The target is a nuclear transport factor 2 family protein from Hyphomicrobiales.

Target sequence: MPMFEDQIWRSEERLWLEGPAAYGELLHELCVMVFPAPVGILQGDAIIESLRGVPRWQGVTMTDKLLREPNSDTAMLAYKAEGRRQGSPPYHAYCSSSYVRRGDRWQMTHHQQTPAG

Starting minibinder: NDDDEEDEEEYERYRAYLEEMFERALEEAKREAAEKGLSGEAVEQAAFIYPQMLNALLAKFRVEIRERRRRRRAQ

The predicted pose of the binder on its target:
Amino acid sequence: MPMFEDQIWRSEERLWLEGPAAYGELLHELCVMVFPAPVGILQGDAIIESLRGVPRWQGVTMTDKLLREPNSDTAMLAYKAEGRRQGSPPYHAYCSSSYVRRGDRWQMTHHQQTPAG
Amino acid sequence: NDDDEEDEEEYERYRAYLEEMFERALEEAKREAAEKGLSGEAVEQAAFIYPQMLNALLAKFRVEIRERRRRRRAQ
Repeated sequence: MPMFEDQIWRSEERLWLEGPAAYGELLHELCVMVFPAPVGILQGDAIIESLRGVPRWQGVTMTDKLLREPNSDTAMLAYKAEGRRQGSPPYHAYCSSSYVRRGDRWQMTHHQQTPAG
Repeated sequence: NDDDEEDEEEYERYRAYLEEMFERALEEAKREAAEKGLSGEAVEQAAFIYPQMLNALLAKFRVEIRERRRRRRAQ
């Protein structure tokens, strides 16, 4: 497995577990996120502002992982997430994400969650 | 100014509306689980997720308000 794929999957994990500083580091400025109604589409400052004052996931397990590279500067991910936090049942969703390479870094351009029950 | 004050009043009305909507949705989930003899798992997940949805919707509205103010001041 190429080393950059590990970096991309590590970035995906950090975006589940960490807060606004990680988002500022890992998100492309044009990133769009899509969530179920009523939230819908988040973009721009709304993505980071939506994290303020709420807890992050304490753990995440990603299975059924798939990474595709349409070209050397683009990666697309698909996976099933199990998000965990103390005091609540696990959250399950099928997820997709995309990343673009900016120099020696990869930044997220898209993320979508489809709850799986 | 008056336009900025109107935006803040709209925000607070929206916040109140969303809080009521999610509270009612949670109460309906509790009632449905009780009526069907279901475990409380879905209710517990809703109780965790609804505050996050509320915060995301309010964040979208705050960003929109900032953009309205920017446009007004640019003219």

All structures here are computer-generated, and every effect on binding is predicted from them rather than measured.

After the A56V substitution in the binder, does predicted binding go down? Yes, sharply. Ala56, in the binder's second helix, rests against the target's Val39 and Leu42, and with valine no reliable complex is modelled. The spot probably has too little room for a branched side chain, which also suits a helix less well. Alanine stays.

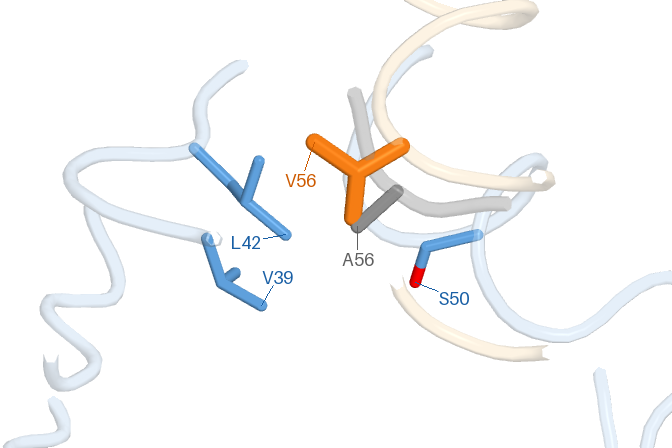
A56V beside the target's Val39, Leu42 and Ser50, with the old side chain gray, the new one orange and target residues blue. In every panel, a dashed line is a polar contact in that particular model; a bond that most other predictions lack is treated as absent in the text.

What is the likely effect of E41Q, N55S and A59K together? A large predicted loss, with no dependable placement on the target. In the parent sequence, Glu41 touches the target's Pro89, Asn55 hydrogen-bonds to the backbone of its Ser50 and Arg52, and Ala59 lies against its Glu49 and Ser50. Lysine may crowd that last site, but this step cannot separate the substitutions. All are dropped.

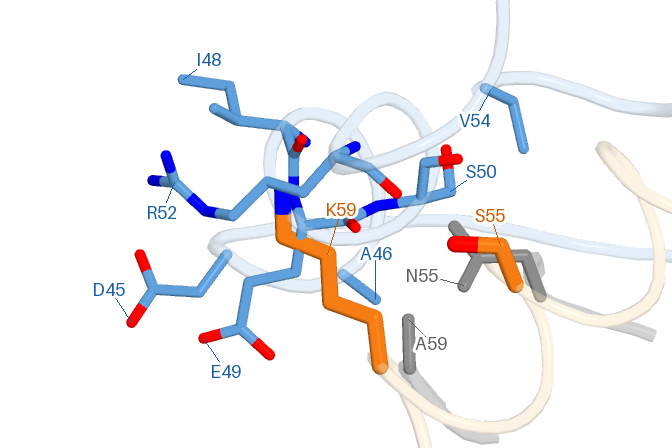
N55S and A59K laid onto the parent's pose, near the target's Glu49, Ser50, Arg52 and Val54.

If we introduce N55Q alone, does predicted binding fall? No, it rises. The longer glutamine gives up asparagine's backbone hydrogen bonds and its contact with the target's Val54, and leans on Ser50 instead, while the binder's Ala59 gains contact with the target's Ala46. The helix may sit more comfortably, though the contacts do not fully explain the gain. N55Q enters the parent sequence.

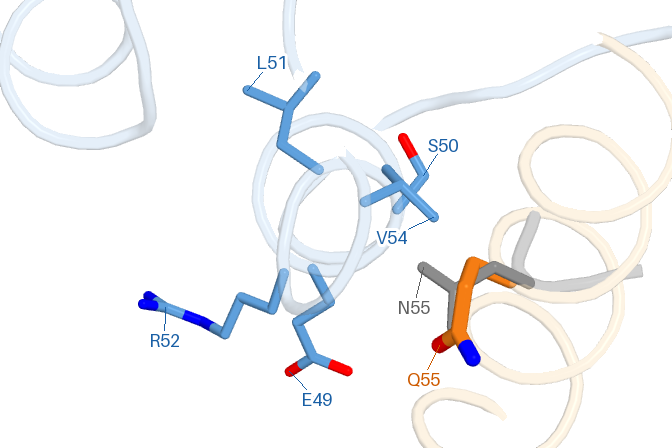
N55Q near the target's Glu49, Ser50, Arg52 and Val54.

After M21Y, E44N and K60M, is binding expected to weaken? Yes, greatly, and no trustworthy complex forms. The binder's Met21 has no stable contact, and its Glu44 only grazes the target's Gly87–Pro89 loop. Its Lys60, however, hydrogen-bonds to the backbone of the target's Val39 and Ile41 and lies against Leu42. Methionine cannot donate those bonds, making K60M the main suspect, though it is not tested alone. None is kept.

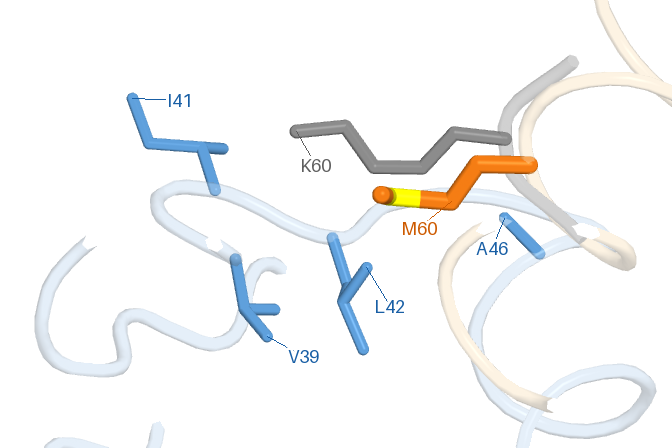
K60M laid onto the parent's pose, beside the target's Val39, Ile41, Leu42 and Ala46.

What is Q52H likely to do? Probably little to predicted binding. Like glutamine, histidine touches the target's Val54, and it adds packing and a backbone hydrogen bond with Pro55. The binder's Gln45 also bonds to the backbone of the target's Pro90. The extra contacts bring no clear benefit, so Gln52 remains.

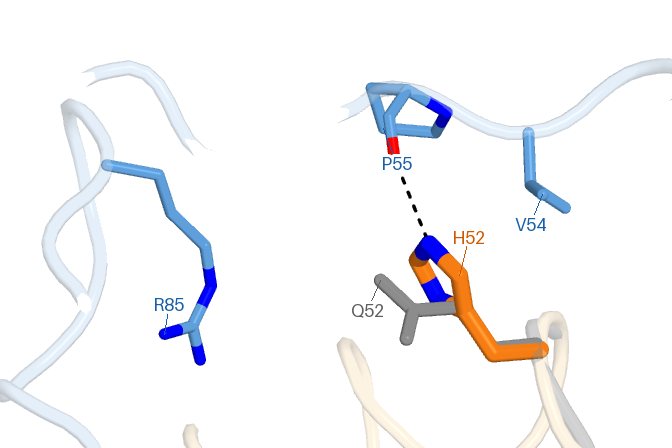
Q52H near the target's Val54, Pro55 and Arg85.

If we introduce L57I, does predicted binding drop? No, it holds steady. Leu57 touches the target's Pro38, and isoleucine reaches Val39 too, but the binder's Ala59 loses the target's Ala46. This nonpolar patch seems to accept either isomer, and the parent sequence keeps leucine.

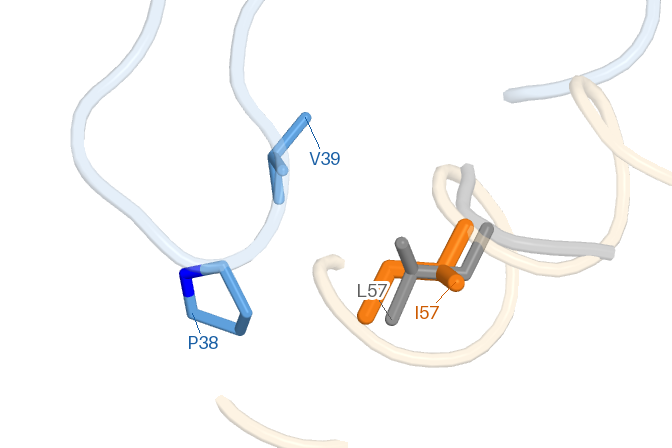
L57I beside the target's Pro38 and Val39.

After F22M, does modelled binding go down? Yes, it does. Phe22, in the binder's first helix, only brushes the target's Pro38, and methionine makes no lasting contact. So light a touch hardly explains the loss, and the ring may also brace the binder's helices. Phenylalanine is retained.

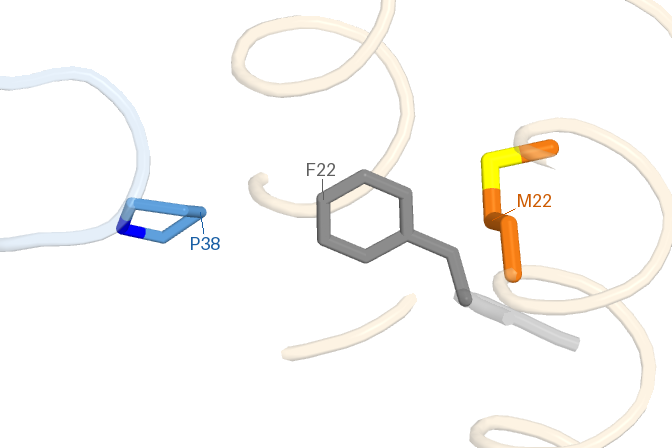
F22M near the target's Pro38.

What is the likely effect of P51L? A predicted gain. Pro51, within the binder's second helix, scarcely reaches the target's Val54, whereas leucine packs against it. Further along, the binder's Glu41 gains the target's Gly87, and its Gln45 hydrogen-bonds to the backbone of the target's Pro89 and Pro90. Leucine offers more nonpolar surface and restores the backbone NH that proline lacks, so better packing and a more regular helix may both contribute. P51L is carried forward.

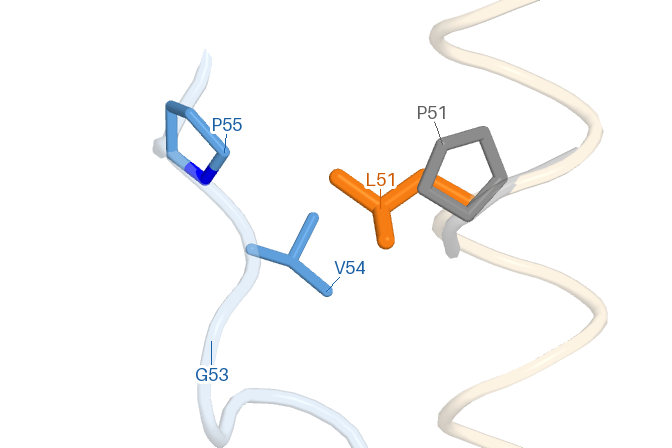
P51L beside the target's Gly53, Val54 and Pro55.

If we now introduce Q55D, does predicted binding fall? Yes, steeply. Gln55 by now rests on the target's Val54, and aspartate leaves no credible bound pose. The similarly sized asparagine was tolerated earlier, so charge is the likelier problem: a carboxylate would be poorly placed near backbone carbonyls and a nonpolar valine. Glutamine stays.

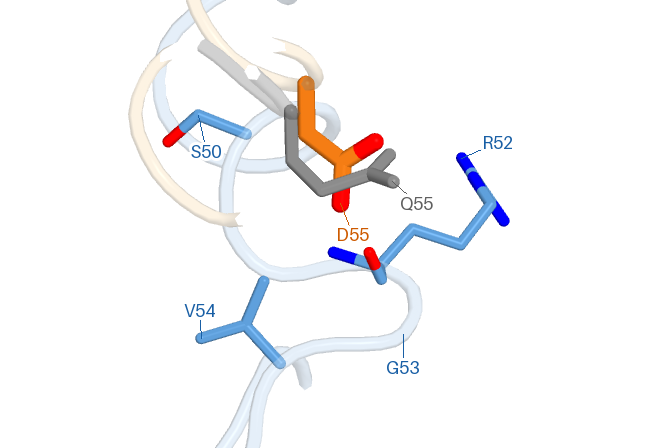
Q55D near the target's Ser50, Arg52, Gly53 and Val54.

After R69K, is binding expected to weaken? No, it stays level. Neither side chain at this position, late in the binder's second helix, holds a contact with the target, and the positive charge is preserved. The substitution is not adopted.

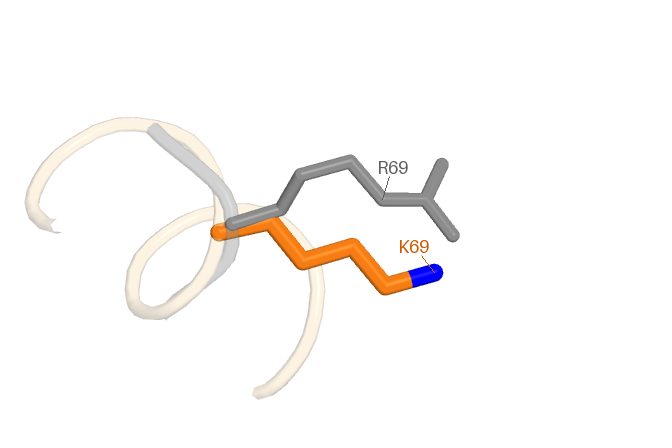
R69K, with no target residue close enough to be drawn.

What are A42V, I49L and L54K likely to do together? They improve predicted binding. The binder's Val42 skims the target's Pro89 just as alanine did, its Leu49 begins to brush the target's Tyr91, and its position 54 makes no steady contact before or after. Lysine may suit an exposed site better than leucine, but the contacts explain little and no single substitution can take the credit. All three join the parent sequence.

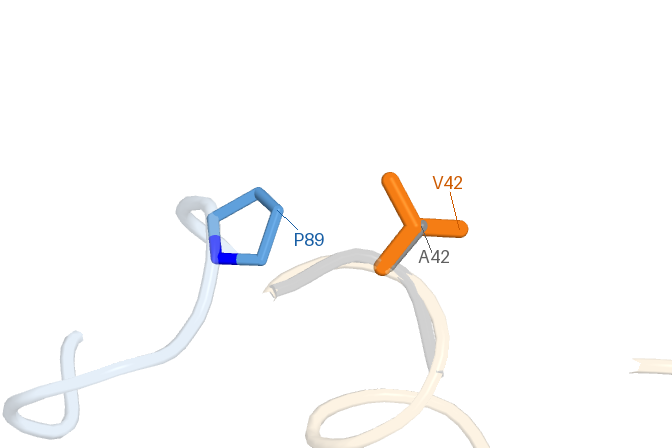
A42V beside the target's Pro89.

If we introduce F48I, A59L and R66M, does predicted binding drop? Yes, heavily, with no convincing complex. In the parent sequence, Phe48 nestles among the target's Val54, Pro55, Trp57 and Arg85, Ala59 fits against its Ala46, Glu49 and Ser50, and Arg66 forms salt bridges with its Asp45 and Glu49. Losing the ring, enlarging the alanine or removing the charge could each be responsible. The set is discarded.

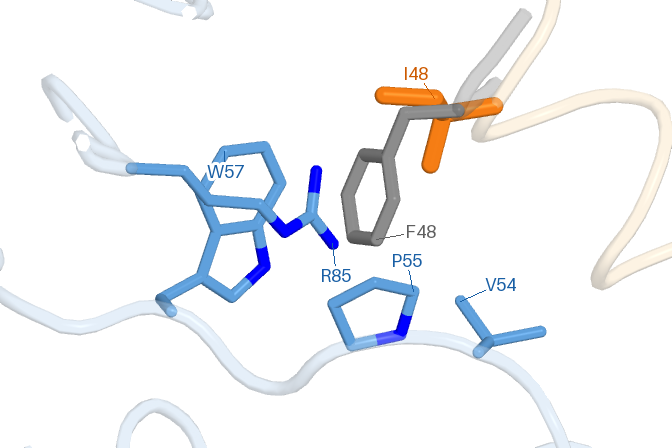
F48I among the target's Val54, Pro55, Trp57 and Arg85.

After E44L, Q45M and R62Q, does modelled binding go down? Yes, it declines. Leu44 lies more closely on the target's Gly87 and Ser88 than glutamate did, and Met45 touches its Pro89 and Tyr91, but Gln45's backbone hydrogen bonds vanish. Gln62 forfeits arginine's salt bridge to the target's Glu49, while also removing a like charge near its Arg52. Elsewhere, the binder's Gln52 and Gln55 gain contacts as its Phe48 slips off the target's Val54 and Trp57. The new contacts apparently fail to repay those lost, and none of the substitutions is kept.

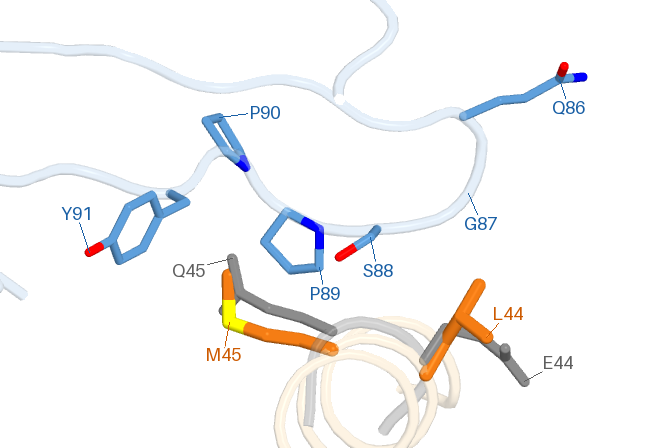
Q45M and E44L along the target's Gln86 to Tyr91.

What is the likely effect of D3A? No real change in predicted binding. Position 3, at the start of the binder's first helix, has no steady target contact as either aspartate or alanine. The parent sequence stands.

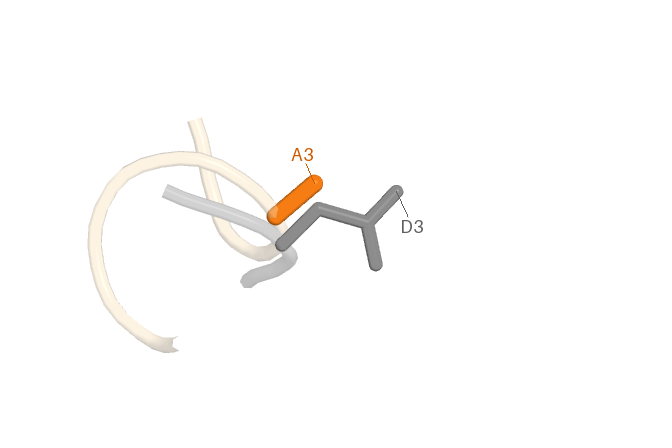
D3A, with no target residue near enough to appear.

If we introduce V42Y, does predicted binding fall? No, it is about the same. Tyrosine lies against the target's Pro89, which valine only skims. Aromatic rings often pair well with proline, but here the contact earns nothing evident, so Val42 remains.

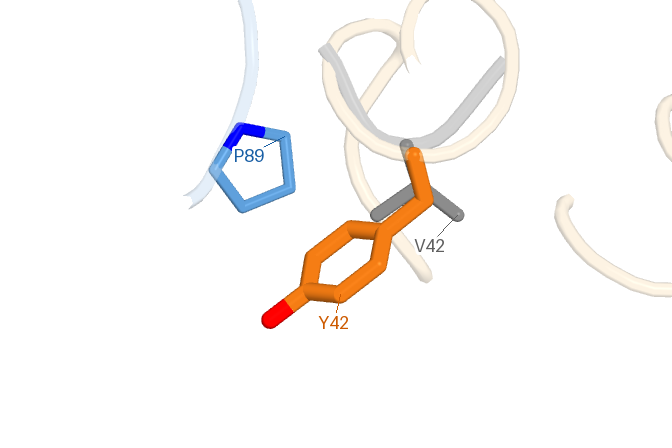
V42Y beside the target's Pro89.

After E41A, L51Q and K54L, is binding expected to weaken? Yes, it weakens. Glu41 spans the target's Gly87, Ser88 and Pro89, while alanine reaches only Ser88. Gln51 still touches the target's Val54, though with a more polar side chain, and the binder's position 54 stays out of contact. The binder's Leu49 and Gln52 pick up contacts, but its Phe48 loses the target's Val54. Thinner loop coverage or poorer nonpolar packing could be the cause, and this step cannot say which. All are set aside.

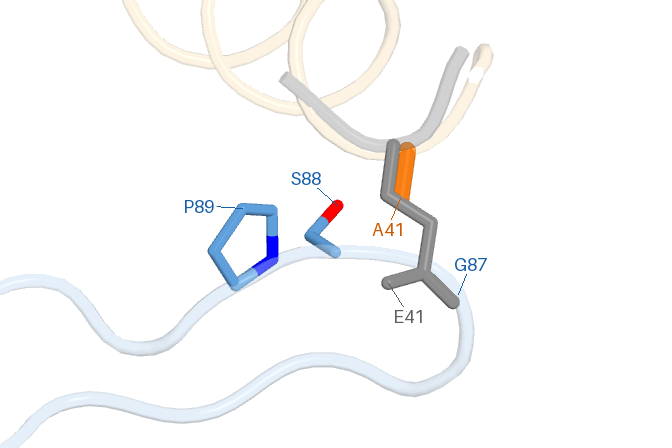
E41A beside the target's Gly87, Ser88 and Pro89.

What is L57I likely to do in the current parent sequence? Again, little to predicted binding. Isoleucine adds the target's Val39 to leucine's contact with Pro38, supporting the idea that either shape fits. Leucine stays.

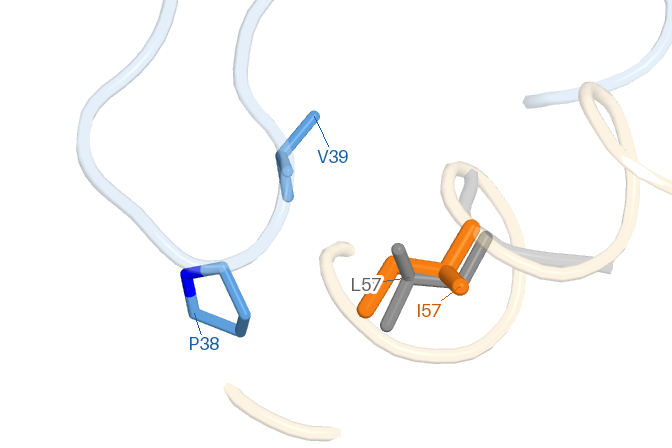
L57I in the updated binder, next to the target's Pro38 and Val39.

If we introduce F48W, does predicted binding drop? Yes, it drops. Tryptophan keeps phenylalanine's contacts with the target's Pro55 and Arg85 but loses Val54 and Trp57, and the binder's Glu41 leaves the target's Ser88. The larger ring probably cannot settle into the same hollow, so Phe48 is retained.

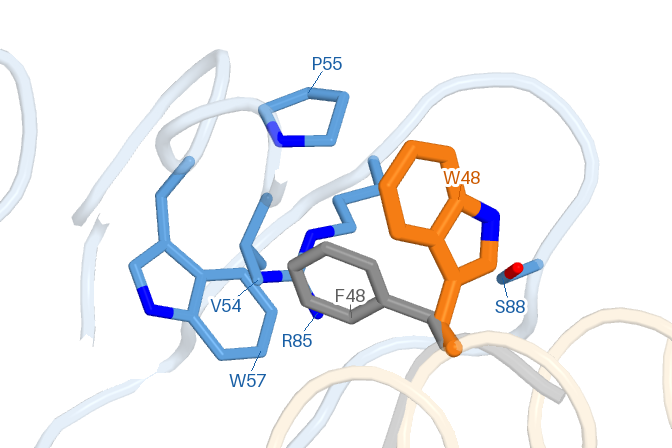
F48W among the target's Val54, Pro55, Trp57, Arg85 and Ser88.

The best design carries A42V, I49L, P51L, L54K and N55Q. It is predicted to bind far better than the starting sequence, with a confidently modelled interface.

Final sequence: NDDDEEDEEEYERYRAYLEEMFERALEEAKREAAEKGLSGEVVEQAAFLYLQMKQALLAKFRVEIRERRRRRRAQ

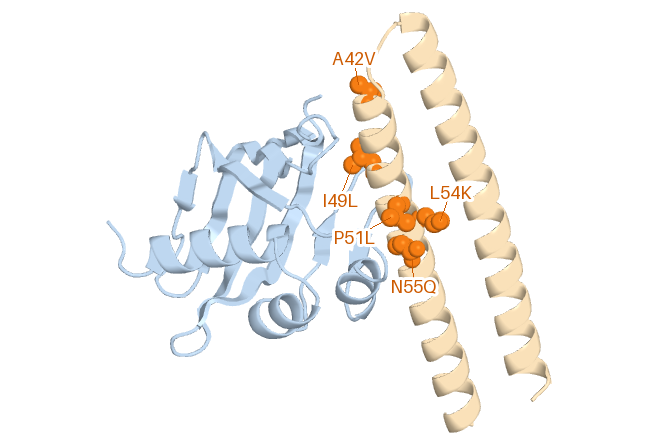
The final complex, with the target pale blue, the binder pale orange and side chains that differ from the start as orange spheres.

The predictions favor a binder whose second helix carries the interface. It should offer phenylalanine at 48 for the target's Val54, Pro55, Trp57 and Arg85, with leucine at 51 and neutral glutamine at 55 against the target's Val54. Position 56 should stay small, position 57 accepts leucine or isoleucine, and the first helix does better with phenylalanine than methionine at 22.

Evidence from grouped substitutions, which is less certain, supports a small Ala59 and the polar anchors: Glu41 and Gln45 along the target's Gly87–Pro90 loop, Lys60 at the backbone of its Val39 and Ile41, and Arg62 and Arg66 facing its acidic Asp45 and Glu49 patch. The models disfavor valine at 56, aspartate at 55, proline at 51 and tryptophan at 48, and suggest caution in trading hydrogen bonds or salt bridges for nonpolar bulk.